Researcher: This largely helical site mixes greasy side chains with charged ones, so a binder has to cover the former without stranding the latter away from water. The target is a DUF4376 domain-containing protein from Methylococcus.

Target sequence: MRYKATLPPEDFKRLMRARVNAEREARLRAGFEFQGHTYDTDPQSVANMTAVLAALGAGLPLPEGFAWRDRANIDVPMDEATFKAFTGSLLVHVNSIYVESWRKKDEIKTSGNPASIDAD

Starting minibinder, 73 residues: MDEKFTPEALQEMLKNMKKKMEDDDDDPAGANQWKQIILLLARRLGDSFPPLESYVIPEFSAAAAAAKKKKKS

Here is the predicted structure of the unmutated complex.
């Protein structure tokens, strides 16, 4: 077997994809900004948002004084429309993070093929 | 912002995310839990809009527009 002087082995591509995954997981947990505040995006925080949406879907109104606490521990008042916009903004944010990670993985696949001089 | 979150737009986003997440088999072990939580959030957000079928069918006459195309495609 012959290397084309130097080539990225399959182990190198696996390390590059693992780095993309690690970056994505960090970005998913780094919080997100909405209307001038940064909010936590850990799994528990997102699960709590899901519970509020379930109550809204069941026809229950938000309690009086409802607010969501931002990363700086400031309680930000939200009505139903704002809370739906808030969670929708989170979904757009998360979707963009995943799309970027998939684009980077496609680049890793392509960079190995087009630069391949291992036409044996 | 509300224009981006019609039931159709949300369903399309969820479908694309689910398919791409399934095709990405080199995820770390904890990533599936995050994926399930995000997909559940998307589902609950969609459920917080009025059910499209429950009020669309009577108003649209199911024998006509809604039954034929469901423009949800």
């Amino acid at each position: 077997m012959r290397y084309k002087a130097t080539l990225p082995p399959e182990d190198f591509k696996r390390l590059m994809r693992a780095r993309v995954n690690a970056e994505r997981e960090a970005r998913l947990r780094a919080g997100f900004e909405f209307q001038g505040h940064t909010y936590d995006t850990d799994p528990q925080s997102v699960a709590n948002m899901t519970a509020v949406l379930a109550a809204l879907g069941a026809g229950l109104p938000l309690p009086e004084g409802f607010a969501w606490r931002d990363r700086a521990n400031i309680d930000v008042p939200m009505d139903e429309a704002t809370f739906k916009a808030f969670t929708g903004s989170l979904l757009v944010h998360v979707n963009s993070i995943y799309v970027e990670s998939w684009r980077k993985k496609d680049e890793i696949k392509t960079s190995g093929n087009p630069a391949s001089i291992d036409a044996d | 912002m509300d224009e981006k979150f019609t039931p159709e737009a949300l369903q399309e986003m969820l479908k694309n995310m689910k398919k791409k997440m399934e095709d990405d088999d080199d995820d770390p072990a904890g990533a599936n839990q995050w994926k399930q939580i995000i997909l559940l959030l998307a589902r609950r957000l969609g459920d917080s809009f009025p059910p499209l079928e429950s009020y669309v069918i009577p108003e649209f006459s199911a024998a006509a527009a809604a039954a034929k195309k469901k423009k949800k495609s």

Modeller: Every structure and effect on binding here is a computed estimate, and none is measured. Each mutant is made from the template, meaning the best design so far.

Researcher: The starting binder has no reliable pose, so its M1 has no assignable partner. Before I order M1R, does it hurt binding?

Modeller: No, it's predicted to be essentially neutral. The pose remains uncertain, and the template stays.

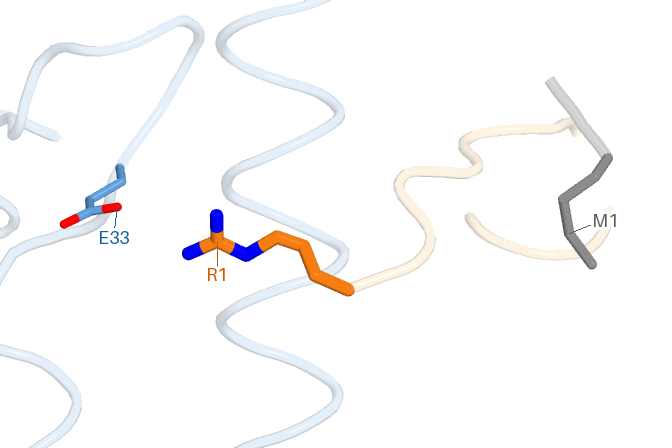
M1R near target E33, with the old binder overlaid on the new pose, the old side chain gray, the new orange and target residues blue. The close-ups each come from a single predicted structure, whose polar contacts are dashed; the description keeps to bonds found in a majority of the models.

Researcher: S48, in helix 2, is equally unplaced. Could S48V cost the binder some grip?

Modeller: No, the predicted grip tightens. A credible pose appears, with valine against target L56 and K84, probably offering nonpolar surface to the leucine and the lysine's hydrocarbon stem. This becomes the template.

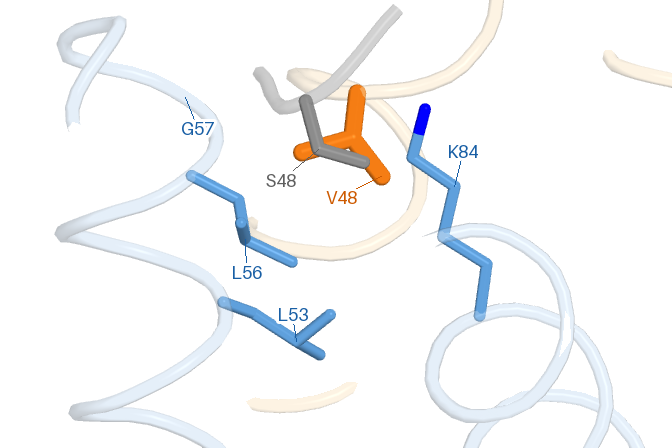
S48V with target L53, L56, G57 and K84.

Researcher: M13, in helix 1, meets target L91 and N95, while V48 meets target L56 and K84. Briefly: M13H+V48I and binding?

Modeller: Greatly impaired, by prediction. No dependable pose survives. Histidine may be too polar or isoleucine too bulky, but their effects can't be separated.

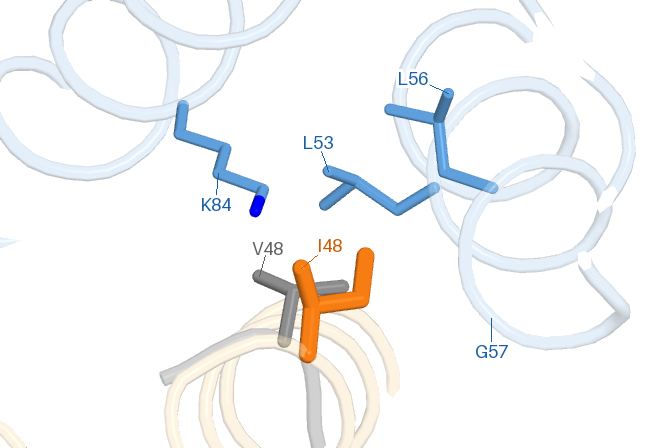
V48I with target L53, L56, G57 and K84.

Researcher: A31, in helix 2, grazes target R24 and E25. Before A31M goes on the order sheet, does it hurt?

Modeller: Yes, predicted binding suffers. Methionine finds no lasting partner, and binder D24 leaves target K105. There may be too little room for a long side chain.

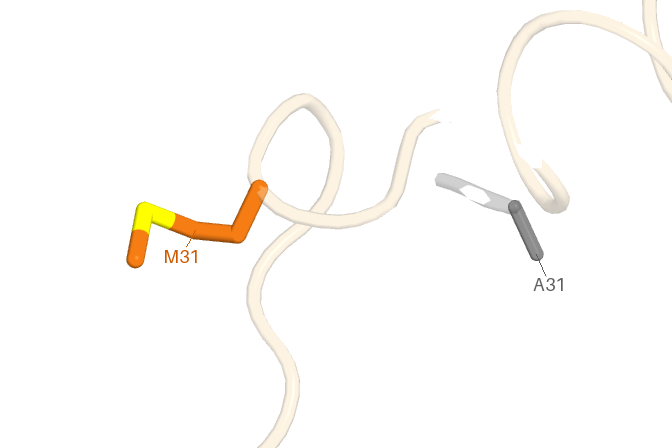
A31M, with the old binder overlaid on the new pose.

Researcher: Neither P7 in helix 1 nor loop residue Y55 steadily touches the target. Could P7K+Y55F loosen the grip?

Modeller: No, the modelled grip tightens greatly, and both edits enter the template. K7 stays free, while F55 rests on target K84 and A85. Helix 2 trades contacts, with L41 gaining target M49 and L53. Shedding the hydroxyl plausibly makes the ring easier to bury, though neither edit is tested alone.

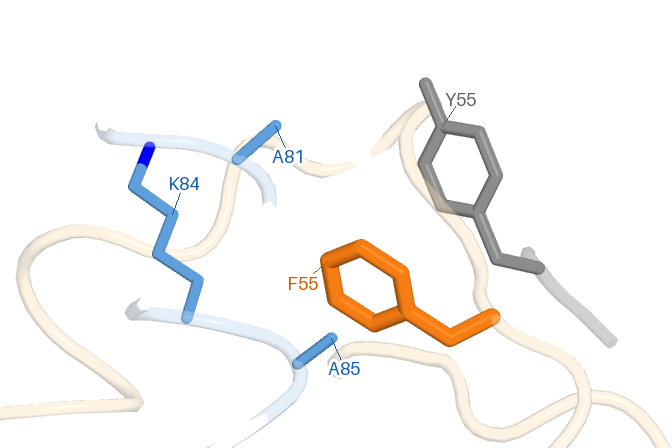
Y55F with target A81, K84 and A85.

Researcher: Loop residue F5 lies against target G88 and V92. Briefly: F5S and binding?

Modeller: Predicted to be severely impaired. Serine holds nothing, the pose shifts, and binder I57 loses target S89 and V92. The ring probably fills space over the glycine and steadies nearby packing.

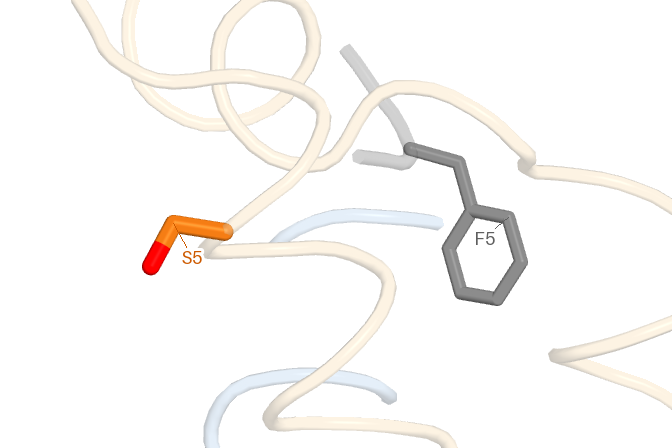
F5S, with the old binder overlaid on the new pose.

Researcher: Loop residue D27 forms salt bridges with target R24 and K105, and A31 brushes target R24 and E25. Before I order D27L+A31G, does it hurt?

Modeller: Yes, binding is expected to suffer. L27 only skims target N21, and G31 target E25. Losing the charge pairs is a likely cause, although glycine could also loosen helix 2.

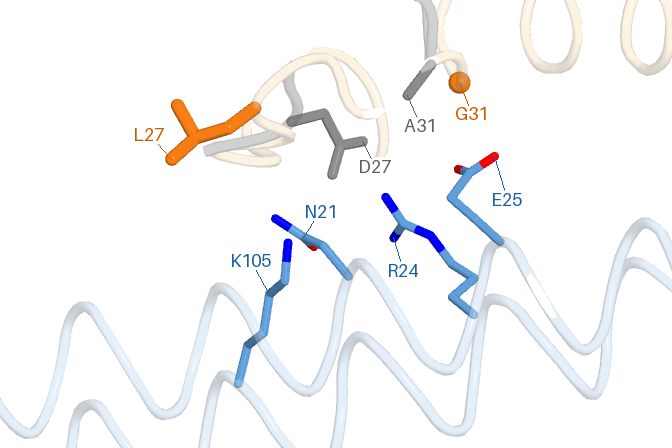
D27L+A31G with target N21, R24, E25 and K105.

Researcher: A42, in helix 2, sits against target L91. Could A42I cost some grip?

Modeller: Yes, the computed grip loosens. Isoleucine keeps that contact, but binder I38 moves from target L91 to Y98, and binder L41 loses target M49. The added bulk seems to displace its neighbours.

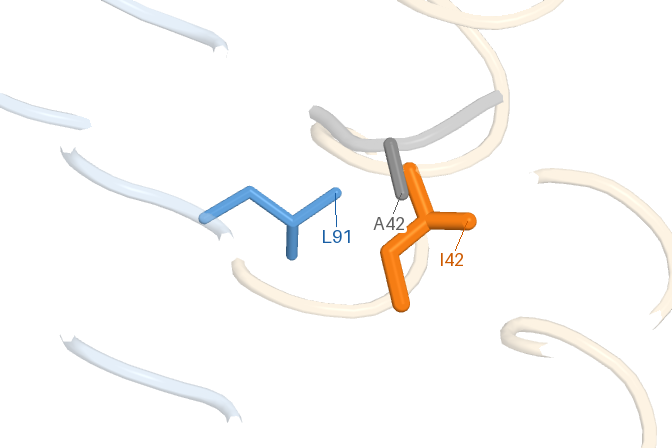
A42I with target L91.

Researcher: E59, in helix 3, leans on target H93. Briefly: E59N and binding?

Modeller: No appreciable predicted effect, so the template stands. Asparagine has no stable partner, suggesting that this contact is dispensable.

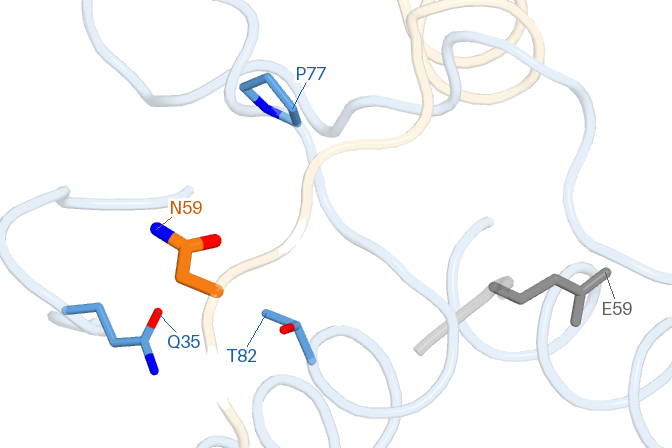
E59N with target Q35, P77 and T82.

Researcher: M21, in helix 1, touches target Y98 and W102, and E59 again has target H93. Before I order M21W+E59T, does it hurt?

Modeller: No, it's essentially neutral in the prediction, and neither edit is kept. Tryptophan meets both rings, threonine disengages, and binder D24 loses polar bonds to target R24 and W102. A flat aromatic appears tolerable here, at least in this pairing.

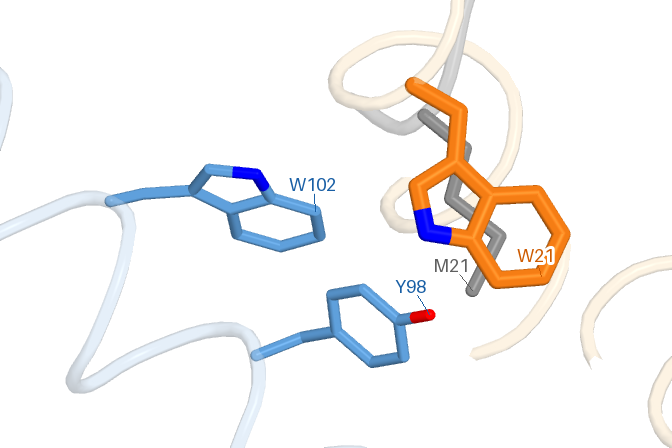
M21W with target Y98 and W102.

Researcher: With M21 still on those rings, could M21L weaken the grip?

Modeller: Yes, the predicted grip loosens sharply. Leucine touches both rings too, so its own contacts don't explain the drop. Elsewhere, binder D24, P28 and I38 lose packing, perhaps because leucine's forked tip seats the helix differently.

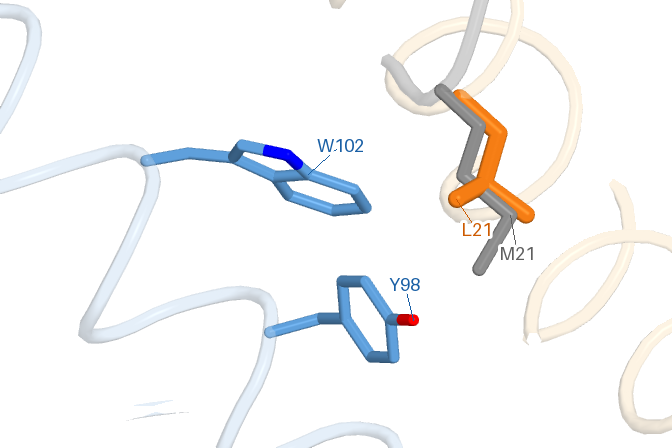
M21L with target Y98 and W102.

Researcher: W34, in helix 2, covers target L28, P43 and V46. Briefly: W34M and binding?

Modeller: It improves predicted binding and joins the template. Methionine contacts target L28, R29 and P43, while binder I37 gains target A47. A flexible chain may fit better, despite some lost packing elsewhere and binder K35 approaching the like charge of target R24.

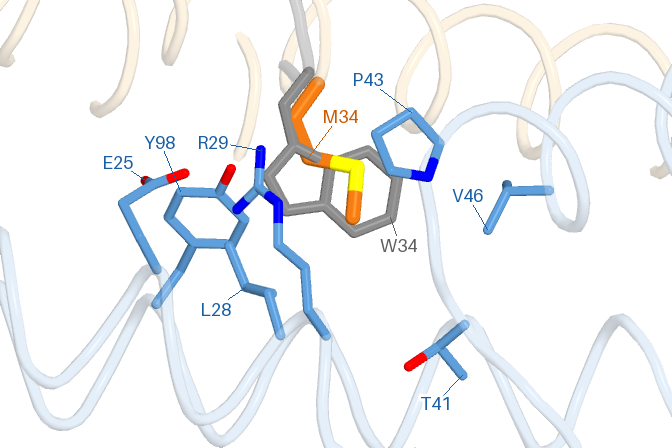
W34M with target residues including L28, R29, P43 and V46.

Researcher: M13 now spans target L91, V92 and N95, whereas A63 in helix 3 has no regular partner. Before I order M13I+A63E, does it hurt?

Modeller: Yes, modelled binding suffers. Neither new residue holds the target. Isoleucine may lack methionine's reach, though the glutamate could contribute.

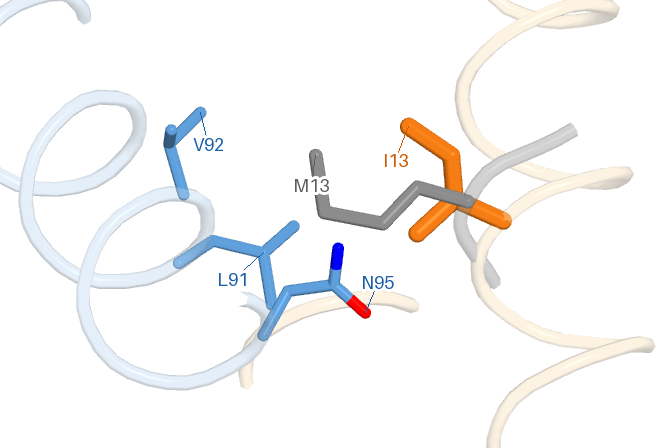
M13I with target L91, V92 and N95.

Researcher: M21 still lies against target Y98 and W102. Could M21S cost some grip?

Modeller: Yes, the grip is predicted to loosen. Serine is probably too short for the rings, and a new salt bridge from binder D26 to target R14 doesn't compensate. Given leucine's result, shape seems to matter as well as contact.

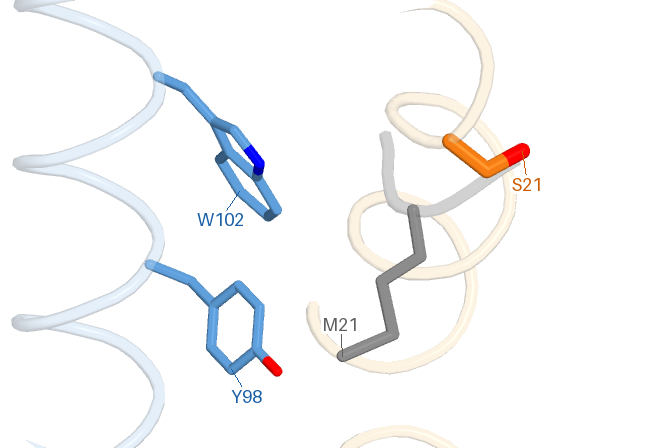
M21S with target Y98 and W102.

Researcher: I37, in helix 2, meets target P43, V46 and A47, while K68 in helix 3 is unengaged. Briefly: I37Q+K68V and binding?

Modeller: Little computed effect, and the template is unchanged. Glutamine retains target V46 and A47, presumably through its methylene groups, and V68 stays free.

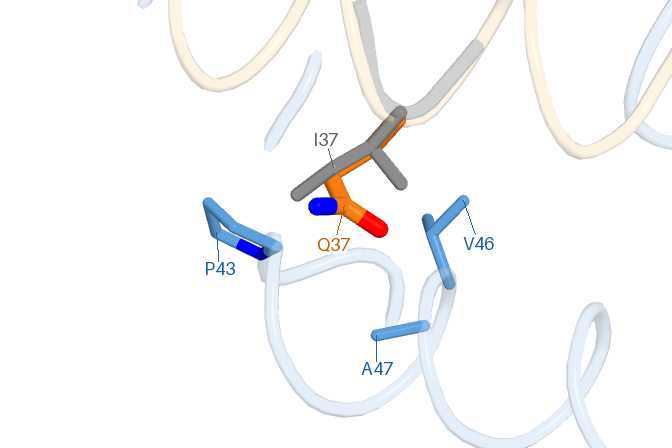
I37Q with target P43, V46 and A47.

Researcher: L45, in helix 2, reaches target L53, K84 and L91. Before L45V goes on the order sheet, does it hurt?

Modeller: Yes, expected binding suffers. Valine touches target T87 and L91, and binder L41 loses target M49. The shorter chain apparently can't span the same patch.

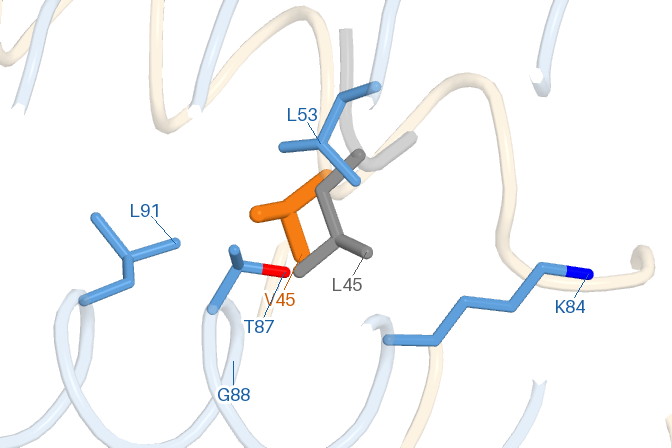
L45V with target L53, K84, T87, G88 and L91.

Researcher: K20, in helix 1, rests on target W102, and loop residue P50 grazes target K84. Could K20F+P50S loosen the grip?

Modeller: No, the predicted grip tightens, and both edits join the template. F20 contacts target Y98, V99 and W102, while binder M21 and D24 give up that tryptophan. S50 has no steady partner. Aromatic packing is a plausible reason, but removing proline might also relax the loop.

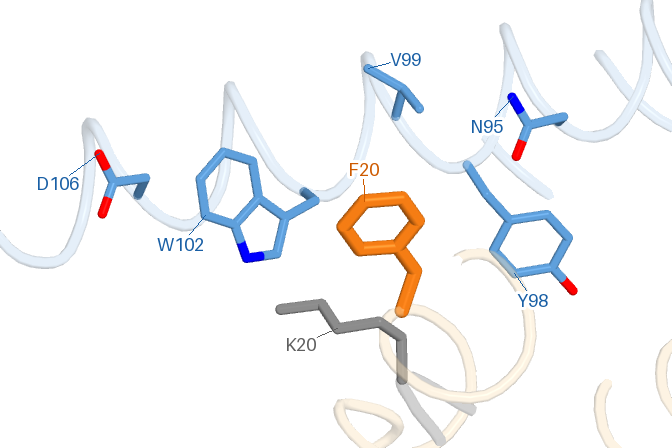
K20F with target N95, Y98, V99, W102 and D106.

Researcher: F55 now covers target A81, K84 and A85. Briefly: F55A and binding?

Modeller: It impairs predicted binding. Alanine loses the patch, and helix 1 contacts rearrange. The target's small alanines probably leave space that takes a large side chain to fill.

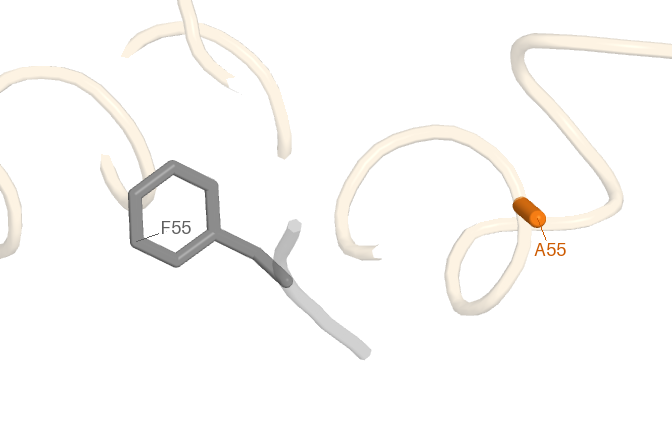
F55A, with the old binder overlaid on the new pose.

Researcher: N16, in helix 1, has no consistent partner, and A31 now sits on target E25. Before I order N16H+A31M, does it hurt?

Modeller: Yes, predicted binding suffers badly. The pose shifts: H16 meets target V99 and W102, binder F20 loses that valine, and M31 holds nothing. Histidine may compete with F20, but A31M was already unfavorable alone on an earlier template.

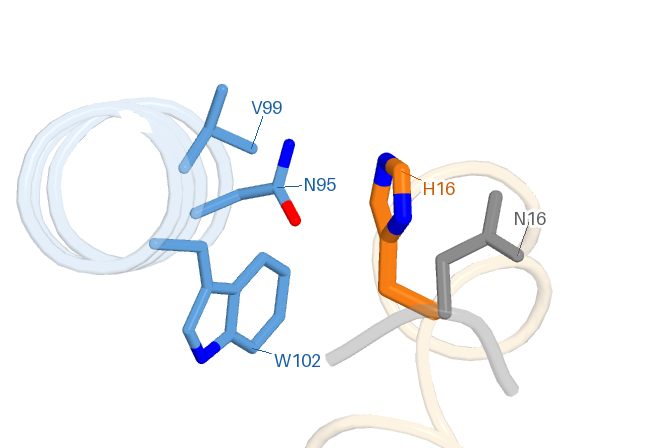
N16H with target N95, V99 and W102.

Researcher: Which design comes out best overall?

Modeller: The template carrying P7K+K20F+W34M+S48V+P50S+Y55F. It is predicted to bind far better than the start, with a confidently modelled interface.

Final sequence: MDEKFTKEALQEMLKNMKKFMEDDDDDPAGANQMKQIILLLARRLGDVFSPLESFVIPEFSAAAAAAKKKKKS

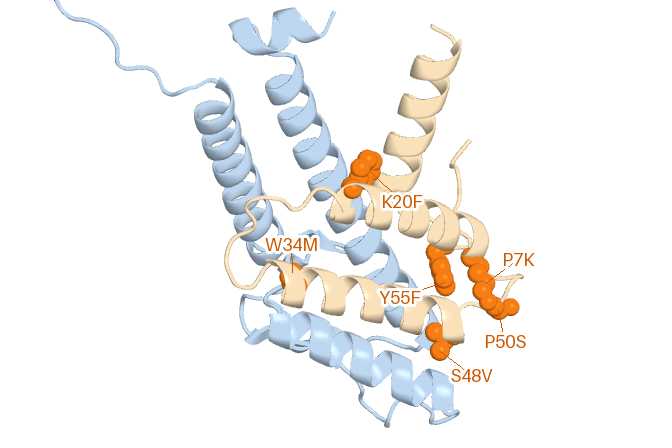
The final complex, with the target pale blue, the binder pale orange and side chains differing from the start as orange spheres.

Researcher: What does this target want from a binder?

Modeller: The predictions favor broad, closely fitted nonpolar packing. In binder helix 1, that means a long, flexible M13 against target L91, V92 and N95, with F20 and M21 at the aromatic patch around target Y98. In helix 2, they favor M34 beside target L28 and P43, L41 among target V46, M49 and L91, L45 reaching target L53, and V48 against target L56 and K84. The binder's loops supply large rings, F5 by target V92 and F55 over target A81, K84 and A85.

At the polar edge, they favor keeping acidic D27 opposite target R24. Binder positions 37 and 59 appear more forgiving. They disfavor enlarging the binder's A31 or A42, shrinking its F5, L45 or F55, and replacing its M21 with leucine or serine. A nonpolar side chain seems to help only where its length and shape suit the space.